The target was a bacterial Archease, possibly a single domain of it: MRERAIDYQSINQKADRGFQLEAPSLERLYIDSALAMTDQQVKLTTIQGGERFEVLVESNTREELLALWLNEILQLFENNKFLPRQIYFSQFNGTKIKATLMGETYNPIKHGHITKLKSILPENLKLGTLNQGDNIFFAQVLLDK

The starting design was a 63-residue minibinder: MTLEVEADDLLDDMTRIARRVLAAMNGRSEMPVRVTTRDGRVYDGVLRASPPNGWYALTVPER

Modelled complex:
């Protein structure tokens, strides 16, 4: 079983902390944003499979969907100590995500210290495109604001 | 307090399950749900929602 590699840039300037990334589709962007957020909490590569969650999220607006998606991942940690490693979308549009998350329960011996994150507010997200001809999507997520 | 719902398949029926739980929320922001699928498996999940229903999230562990 191969674990997904992600590419993102950390933001660590003055009082701002977070991450930003690019992806060739919105679906990839949302998946990789969740994994980047998890990598900010623990070292992502220490997370193995074995546990599975099915997740359905639906928002009123496109603008709210990314925040809702990321906050649901944080809720899975708060309620179930679950850390995702692999994410597959069986349904995705501008207001709905149906996903399978594979990962495991947090273990401080295996995963080390965990960085706790506050809920993400929609105003602390930027989402858009960088070049219409290339269909490159961009997200910036500010954490703990 | 746990809503019981029957389904053919968990993933295929998640939207229908969520709508069923939302209809039973009665102003709550969170409701546990127990889903029994056609193959006899039982799943214990939770629906969270903003009141009034502006957004929702249904999560179901498969242990």
């Amino acid at each position: 079983m191969r674990e997904r590699a992600i590419d993102y840039q950390s933001i660590n300037q003055k009082a701002d902390r977070g991450f930003q990334l690019e992806a060739p589709s919105l679906e990839r962007l949302y998946i990789d944003s969740a994994l980047a957020m998890t990598d900010q909490q623990v070292k992502l590569t220490t997370i193995q499979g074995g546990e599975r969650f099915e997740v359905l999220v639906e928002s009123n607006t496109r603008e709210e969907l990314l925040a809702l998606w990321l906050n649901e991942i944080l809720q899975l940690f708060e309620n179930n100590k679950f850390l995702p490693r692999q994410i597959y979308f069986s349904q995705f549009n501008g207001t709905k995500i149906k996903a399978t998350l594979m990962g495991e329960t947090y273990n401080p011996i295996k995963h080390g210290h965990i960085t706790k994150l506050k809920s993400i507010l929609p105003e602390n997200l930027k989402l858009g495109t960088l070049n219409q001809g290339d269909n490159i999507f961009f997200a910036q997520v500010l954490l703990d604001k | 307090m746990t809503l019981e719902v029957e389904a053919d398949d968990l993933l295929d029926d998640m939207t229908r399950i969520a709508r069923r739980v939302l209809a039973a929320m009665n102003g709550r922001s969170e409701m546990p749900v127990r889903v029994t699928t056609r193959d006899g498996r039982v799943y214990d999940g939770v629906l969270r929602a903003s009141p009034p229903n502006g957004w929702y999230a249904l999560t179901v562990p498969e242990r």

The site centered on a target strand running from E51 to E58, flanked by a helix carrying L68, E72, Q75 and L76 and by another strand carrying K96 and K98. The binder's fourth strand paired with the first of these, and its first helix lay against the two lysines. All structures and binding outcomes here came from computation, and none was measured.

## Trial 1: W55→K and T59→R

Both swaps put positive charges on the binder's fourth strand, where W55 had rested on target L68, and T59 on target V55, E72 and L76. This variant was predicted to bind far more loosely than the starting design. It had no reliable pose to inspect. Losing the tryptophan's nonpolar contact was a plausible cause, but the swaps were not separated.

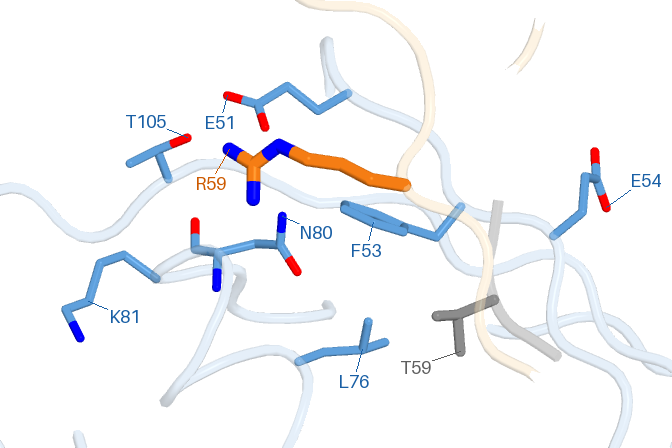
T59→R overlaid on the earlier pose near target F53, E54 and L76, with the old side chain gray, the new one orange and target residues blue. Dashes in these pictures mark polar contacts in a single prediction; the discussion ignores those that don't recur across predictions.

## Trial 2: W55→V

A small branched side chain replaced the binder's large ring against target L68. The swap likely disfavored complex formation, and by a wide margin. The valine touched target S59 and E64 but not L68, suggesting that this position needed both reach and nonpolar surface.

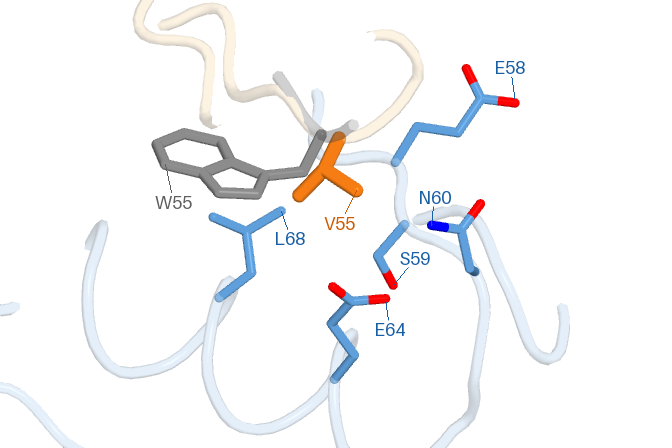
W55→V among target S59, E64 and L68.

## Trial 3: V60→A

Binder V60 had met the target only through backbone hydrogen bonding with E54. Trimming it to alanine greatly worsened predicted binding, and the model could not place the binder with confidence. Alanine favors strands less than valine does, so it may have weakened the segment that paired with the target.

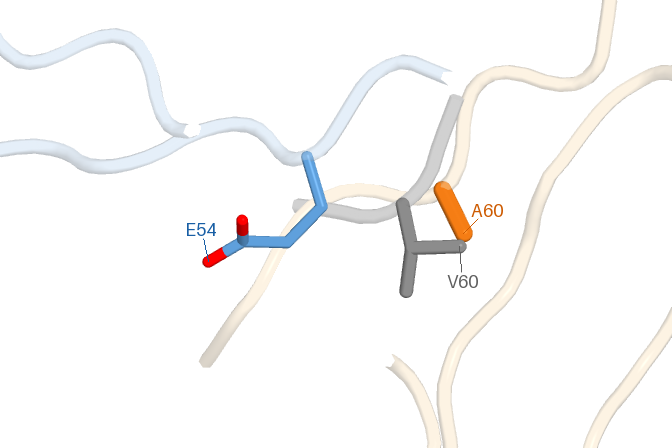
V60→A beside target E54.

## Trial 4: L58→R

Binder L58 had paired backbone to backbone with target L56. Arginine here was predicted to be highly detrimental, and no trustworthy pose emerged. The leucine's side chain had shown no target contact, so it may have served to support the binder's own nonpolar packing, a job ill suited to a charged residue.

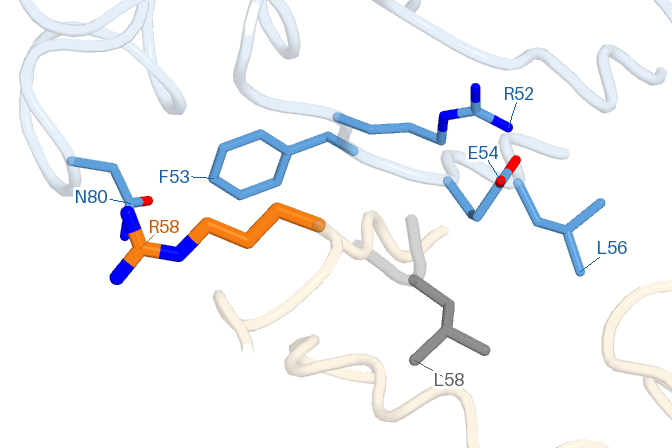
L58→R overlaid on the earlier pose near target E54 and L56.

## Trial 5: A57→P

Binder A57 had sat against target V57 and E72, midway along the paired strand. The computed verdict on proline was that it strongly destabilized binding. The pose became uncertain. Proline lacks a backbone NH and restricts backbone angles, so it probably distorted the strand.

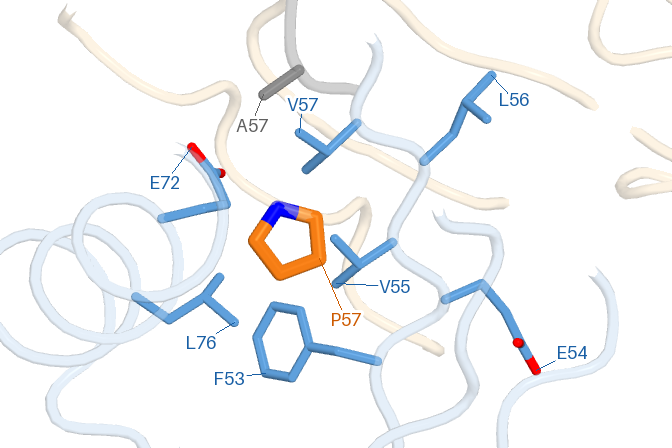
A57→P overlaid on the earlier pose near target V55, V57 and E72.

## Trial 6: T15→E and T36→R

In the binder's first helix, T15 had touched and hydrogen-bonded to target K96. T36, on its second strand, had no lasting target contact. With both swaps introduced, predicted affinity rose, and this variant became the running best.

E15 formed salt bridges with target K96 and K98, while R36 made no persistent contact. Binder T59 also gained a hydrogen bond to target E72, though it lost some packing. An acid facing two lysines was the natural explanation, but neither swap was tried alone.

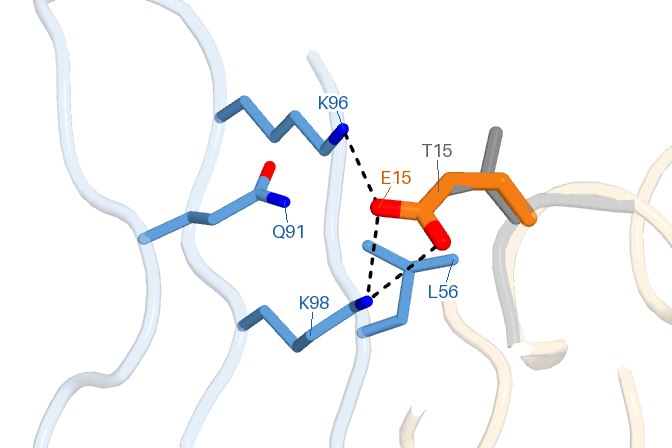
T15→E near target K96 and K98.

## Trial 7: V60→A and E62→K

Binder V60 had paired with target E54. Binder E62 had paired with target R52 and touched both residues, bringing its negative charge close to that of E54. The variant was modelled as binding much more loosely than the running best.

Both backbone pairings survived. K62 made a salt bridge to target E54 but lay near the positive R52, trading one repulsion for another. Given trial 3, the alanine may have been enough to explain the loss.

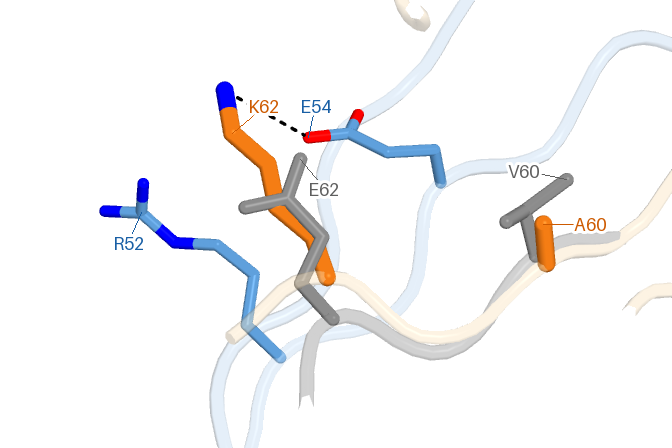
E62→K and V60→A beside target R52 and E54.

## Trial 8: A57→Q and R63→K

Binder A57 had fitted against target V57 and E72, while the terminal R63 only grazed target G50 and E51. Together, the swaps likely disfavored complex formation heavily. Q57 lost V57 and merely brushed target E72 and Q75, and K63 held no stable contact. Glutamine may have been too large for alanine's spot, although its effect was not isolated.

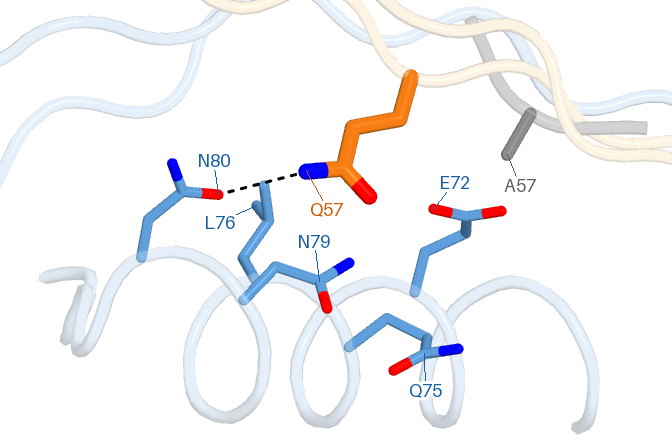
A57→Q near target E72, Q75 and L76, with the old binder overlaid on the new pose.

## Trial 9: L58→F

An aromatic ring replaced the binder leucine that paired with target L56. This left predicted binding about where it was, and the swap was not kept. The backbone pairing held, while small gains around the binder's first helix came with losses at its R48 and A57. Set beside trial 4, this suggested that the position needed nonpolar character more than a particular shape.

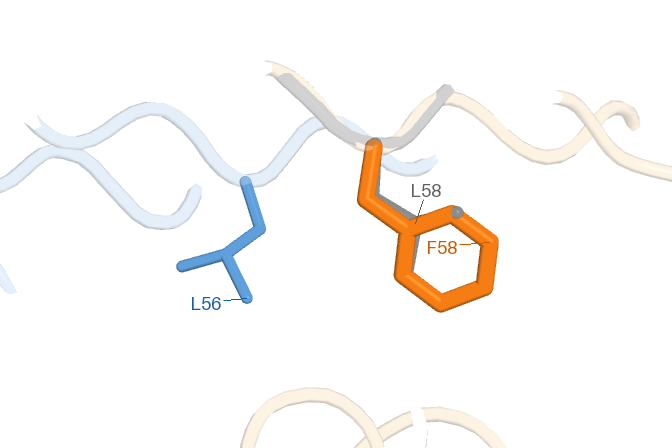
L58→F beside target L56.

## Trial 10: T59→L

In the running best, binder T59 touched target F53 and L76 and hydrogen-bonded to target E72. Leucine was predicted to be very detrimental, and it left no dependable pose. A wholly nonpolar side chain may have been a poor neighbor for the charged E72, or leucine's branching may have fitted badly.

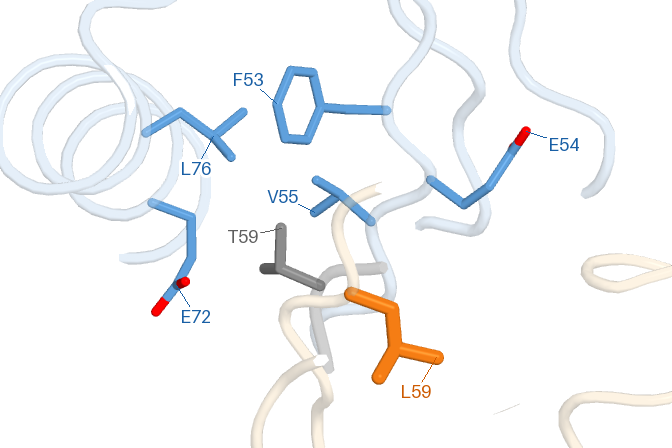
T59→L among target F53, E72 and L76.

## Trial 11: V60→Y

This swap put a large ring with a hydroxyl on the binder residue paired with target E54. The computed verdict was destabilizing, though less severely than for alanine. Y60 kept the backbone pairing and added side-chain contact with E54, while binder T59 lost its hydrogen bond to target E72. These shifts did not clearly explain the decline.

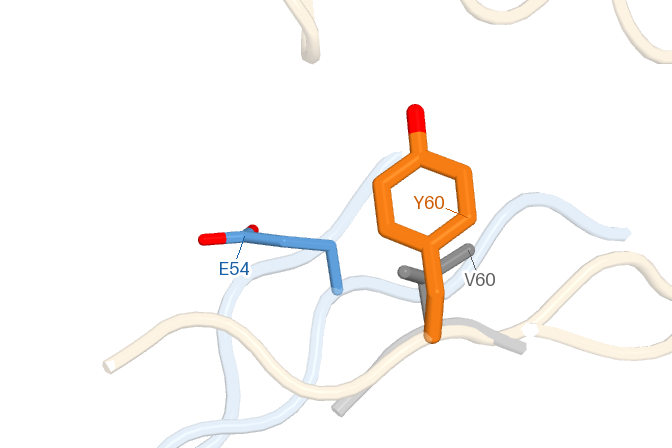
V60→Y beside target E54.

## Trial 12: Y56→V and A57→Y

Binder Y56 had lain against target L56 and E58, hydrogen-bonding to E58 through both backbone and side chain. Binder A57 had touched target V57 and E72. With these swaps in place, predicted affinity fell sharply, and no convincing pose remained. Removing the ring at 56 or crowding position 57 could each have been responsible.

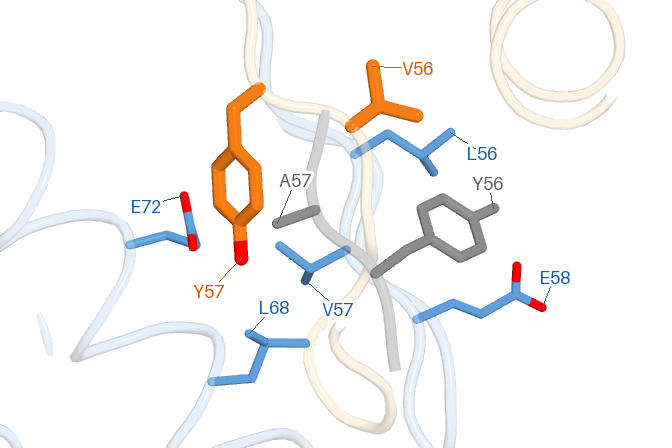
A57→Y and Y56→V overlaid on the earlier pose near target L56, V57, E58 and E72.

## Trial 13: E15→I and R48→K

Binder E15 had made salt bridges to target K96 and K98. Binder R48, on the third strand, had made one to target E72 and also rested on target Q75. The variant was expected to bind far more loosely than the running best.

I15 touched only target L56, and K48 kept the salt bridge but lost arginine's packing. Leaving the two target lysines without their acidic partner probably hurt, though the swap at 48 may have shared the blame.

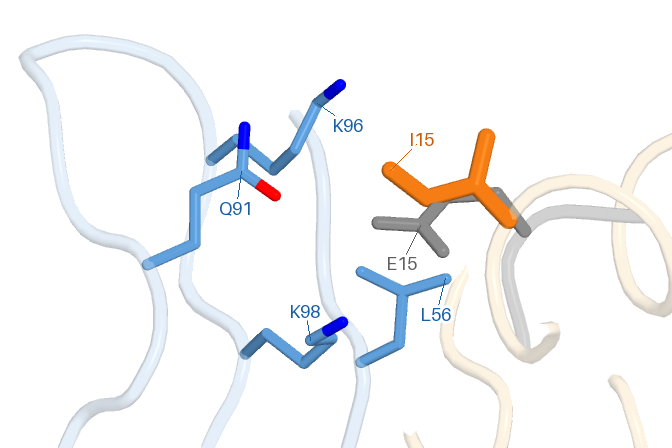
E15→I near target L56, K96 and K98.

## Trial 14: L10→I

Binder L10, in the first helix, made only glancing contact with target E54 in the running best. Isoleucine likely left complex formation essentially unaffected and was not carried forward. It sat more fully against E54, but a similar nonpolar side chain presumably had little more to offer an acid. Binder T59 lost its hydrogen bond to target E72 here too, so that bond appeared dispensable.

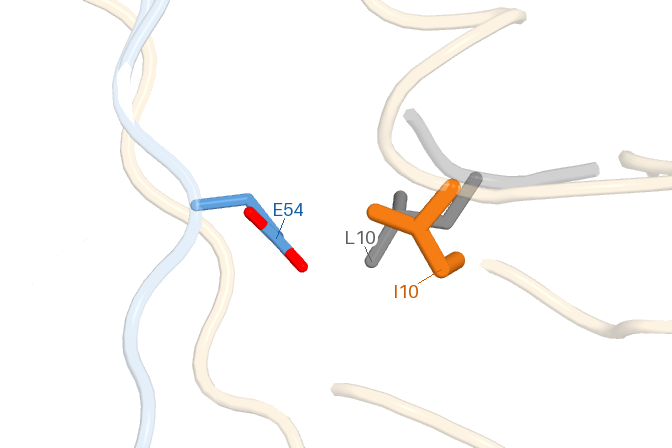
L10→I beside target E54.

## Trial 15: P61→R

Binder P61, near the end of the fourth strand, had rested on target F53. Arginine improved predicted binding, and this variant, which retained E15 and R36, became the running best.

R61 kept the F53 contact and added a salt bridge to target E51, while binder E62 lost its pairing with target R52. The gain may have come from the new charge pair, from a long side chain lying against the ring, or from freeing the strand of proline.

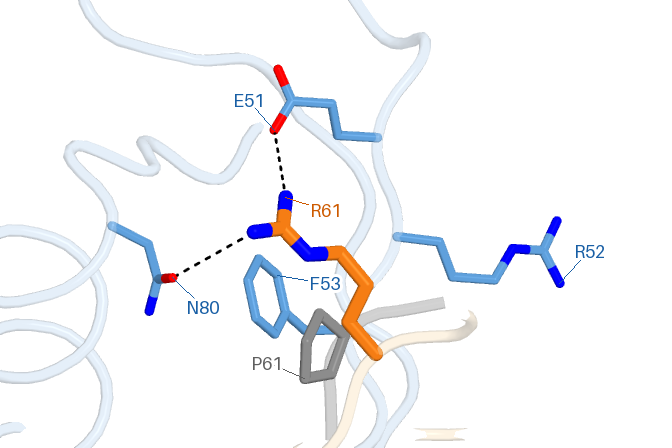
P61→R near target E51 and F53.

## Trial 16: T59→R and V60→F

Binder T59 now touched target F53, V55 and L76, and binder V60 still paired with target E54. The two swaps were predicted to be neutral for binding and were not kept.

R59 formed a salt bridge with target E72 and stayed on L76, while F60 preserved the pairing. The charge pair may have offset the lost F53 and V55 contacts. Position 59 could evidently hold a long polar residue here, which pointed to W55→K as the likelier problem in trial 1.

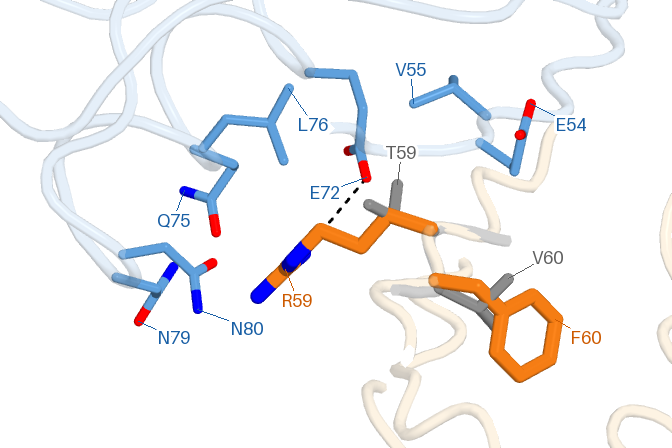
T59→R and V60→F near target E54, E72 and L76.

## Trial 17: V60→F

Phenylalanine alone replaced the binder valine paired with target E54. The computed verdict was neutral, and the running best stood. The pairing held, and binder L11 gained contact with E54, as in trial 16, where the added arginine had thus made little difference. Position 60 seemed to suit a nonpolar, strand-favoring residue, with tyrosine's hydroxyl a possible liability.

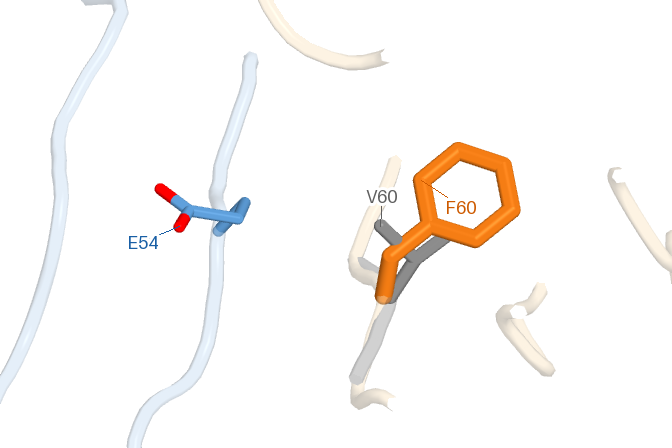
V60→F beside target E54.

## Trial 18: L11→K and R61→Q

Binder L11 had touched target K98 and hydrogen-bonded to it through the backbone. Binder R61 had contacted target E51 and F53. With both swaps introduced, predicted affinity held steady, and neither was kept.

K11 retained the backbone bond and added a hydrogen bond to target T100. Q61 stayed on F53 without the salt bridge. Either that bridge mattered less than replacing proline, or K11 made up for its loss.

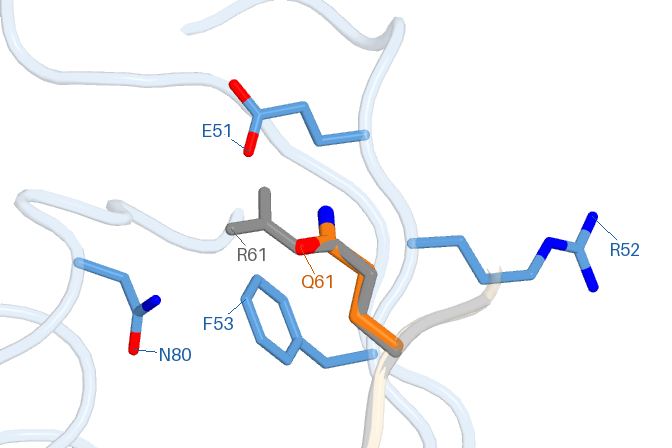
R61→Q near target E51 and F53.

## The final design

The overall best came from trial 15 and carried T15→E, T36→R and P61→R. It was predicted to bind far better than the starting design, with a confidently modelled interface.

Its sequence was: MTLEVEADDLLDDMERIARRVLAAMNGRSEMPVRVRTRDGRVYDGVLRASPPNGWYALTVRER

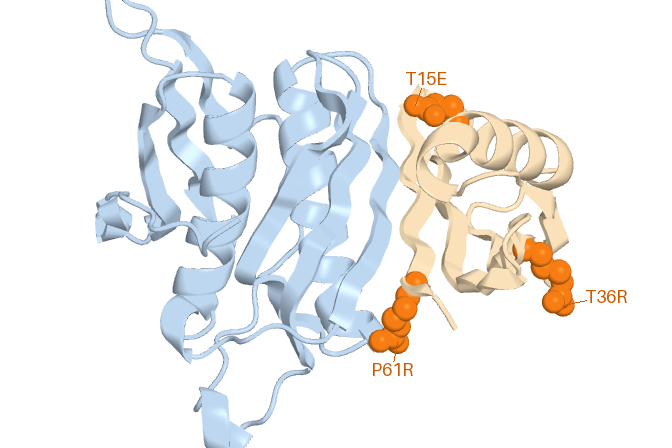
The whole final complex, with the target pale blue, the binder pale orange and the side chains that differ from the start as orange spheres.

## What the predictions favored

The predictions favored an intact binder strand, with positions 56, 58 and 60 paired to the backbone of target E58, L56 and E54. Leucine or phenylalanine suited 58, and valine or phenylalanine suited 60. Along the same strand, the best designs kept tryptophan at 55 against target L68, tyrosine at 56 and a small alanine at 57. Position 59, near target E72 and L76, accepted threonine or arginine, and 61 did well with a long polar side chain against target F53.

Around that strand, the favored designs matched the target's charges, with binder E15 facing K96 and K98, binder R48 facing E72 and, less critically perhaps, binder R61 facing E51.

The single swaps to avoid, by these predictions, were valine at 55, proline at 57, arginine at 58, leucine at 59, and alanine or tyrosine at 60. Lysine at 55, valine at 56, larger residues at 57 and loss of the acid at 15 also looked unfavorable, though each was seen only alongside another swap.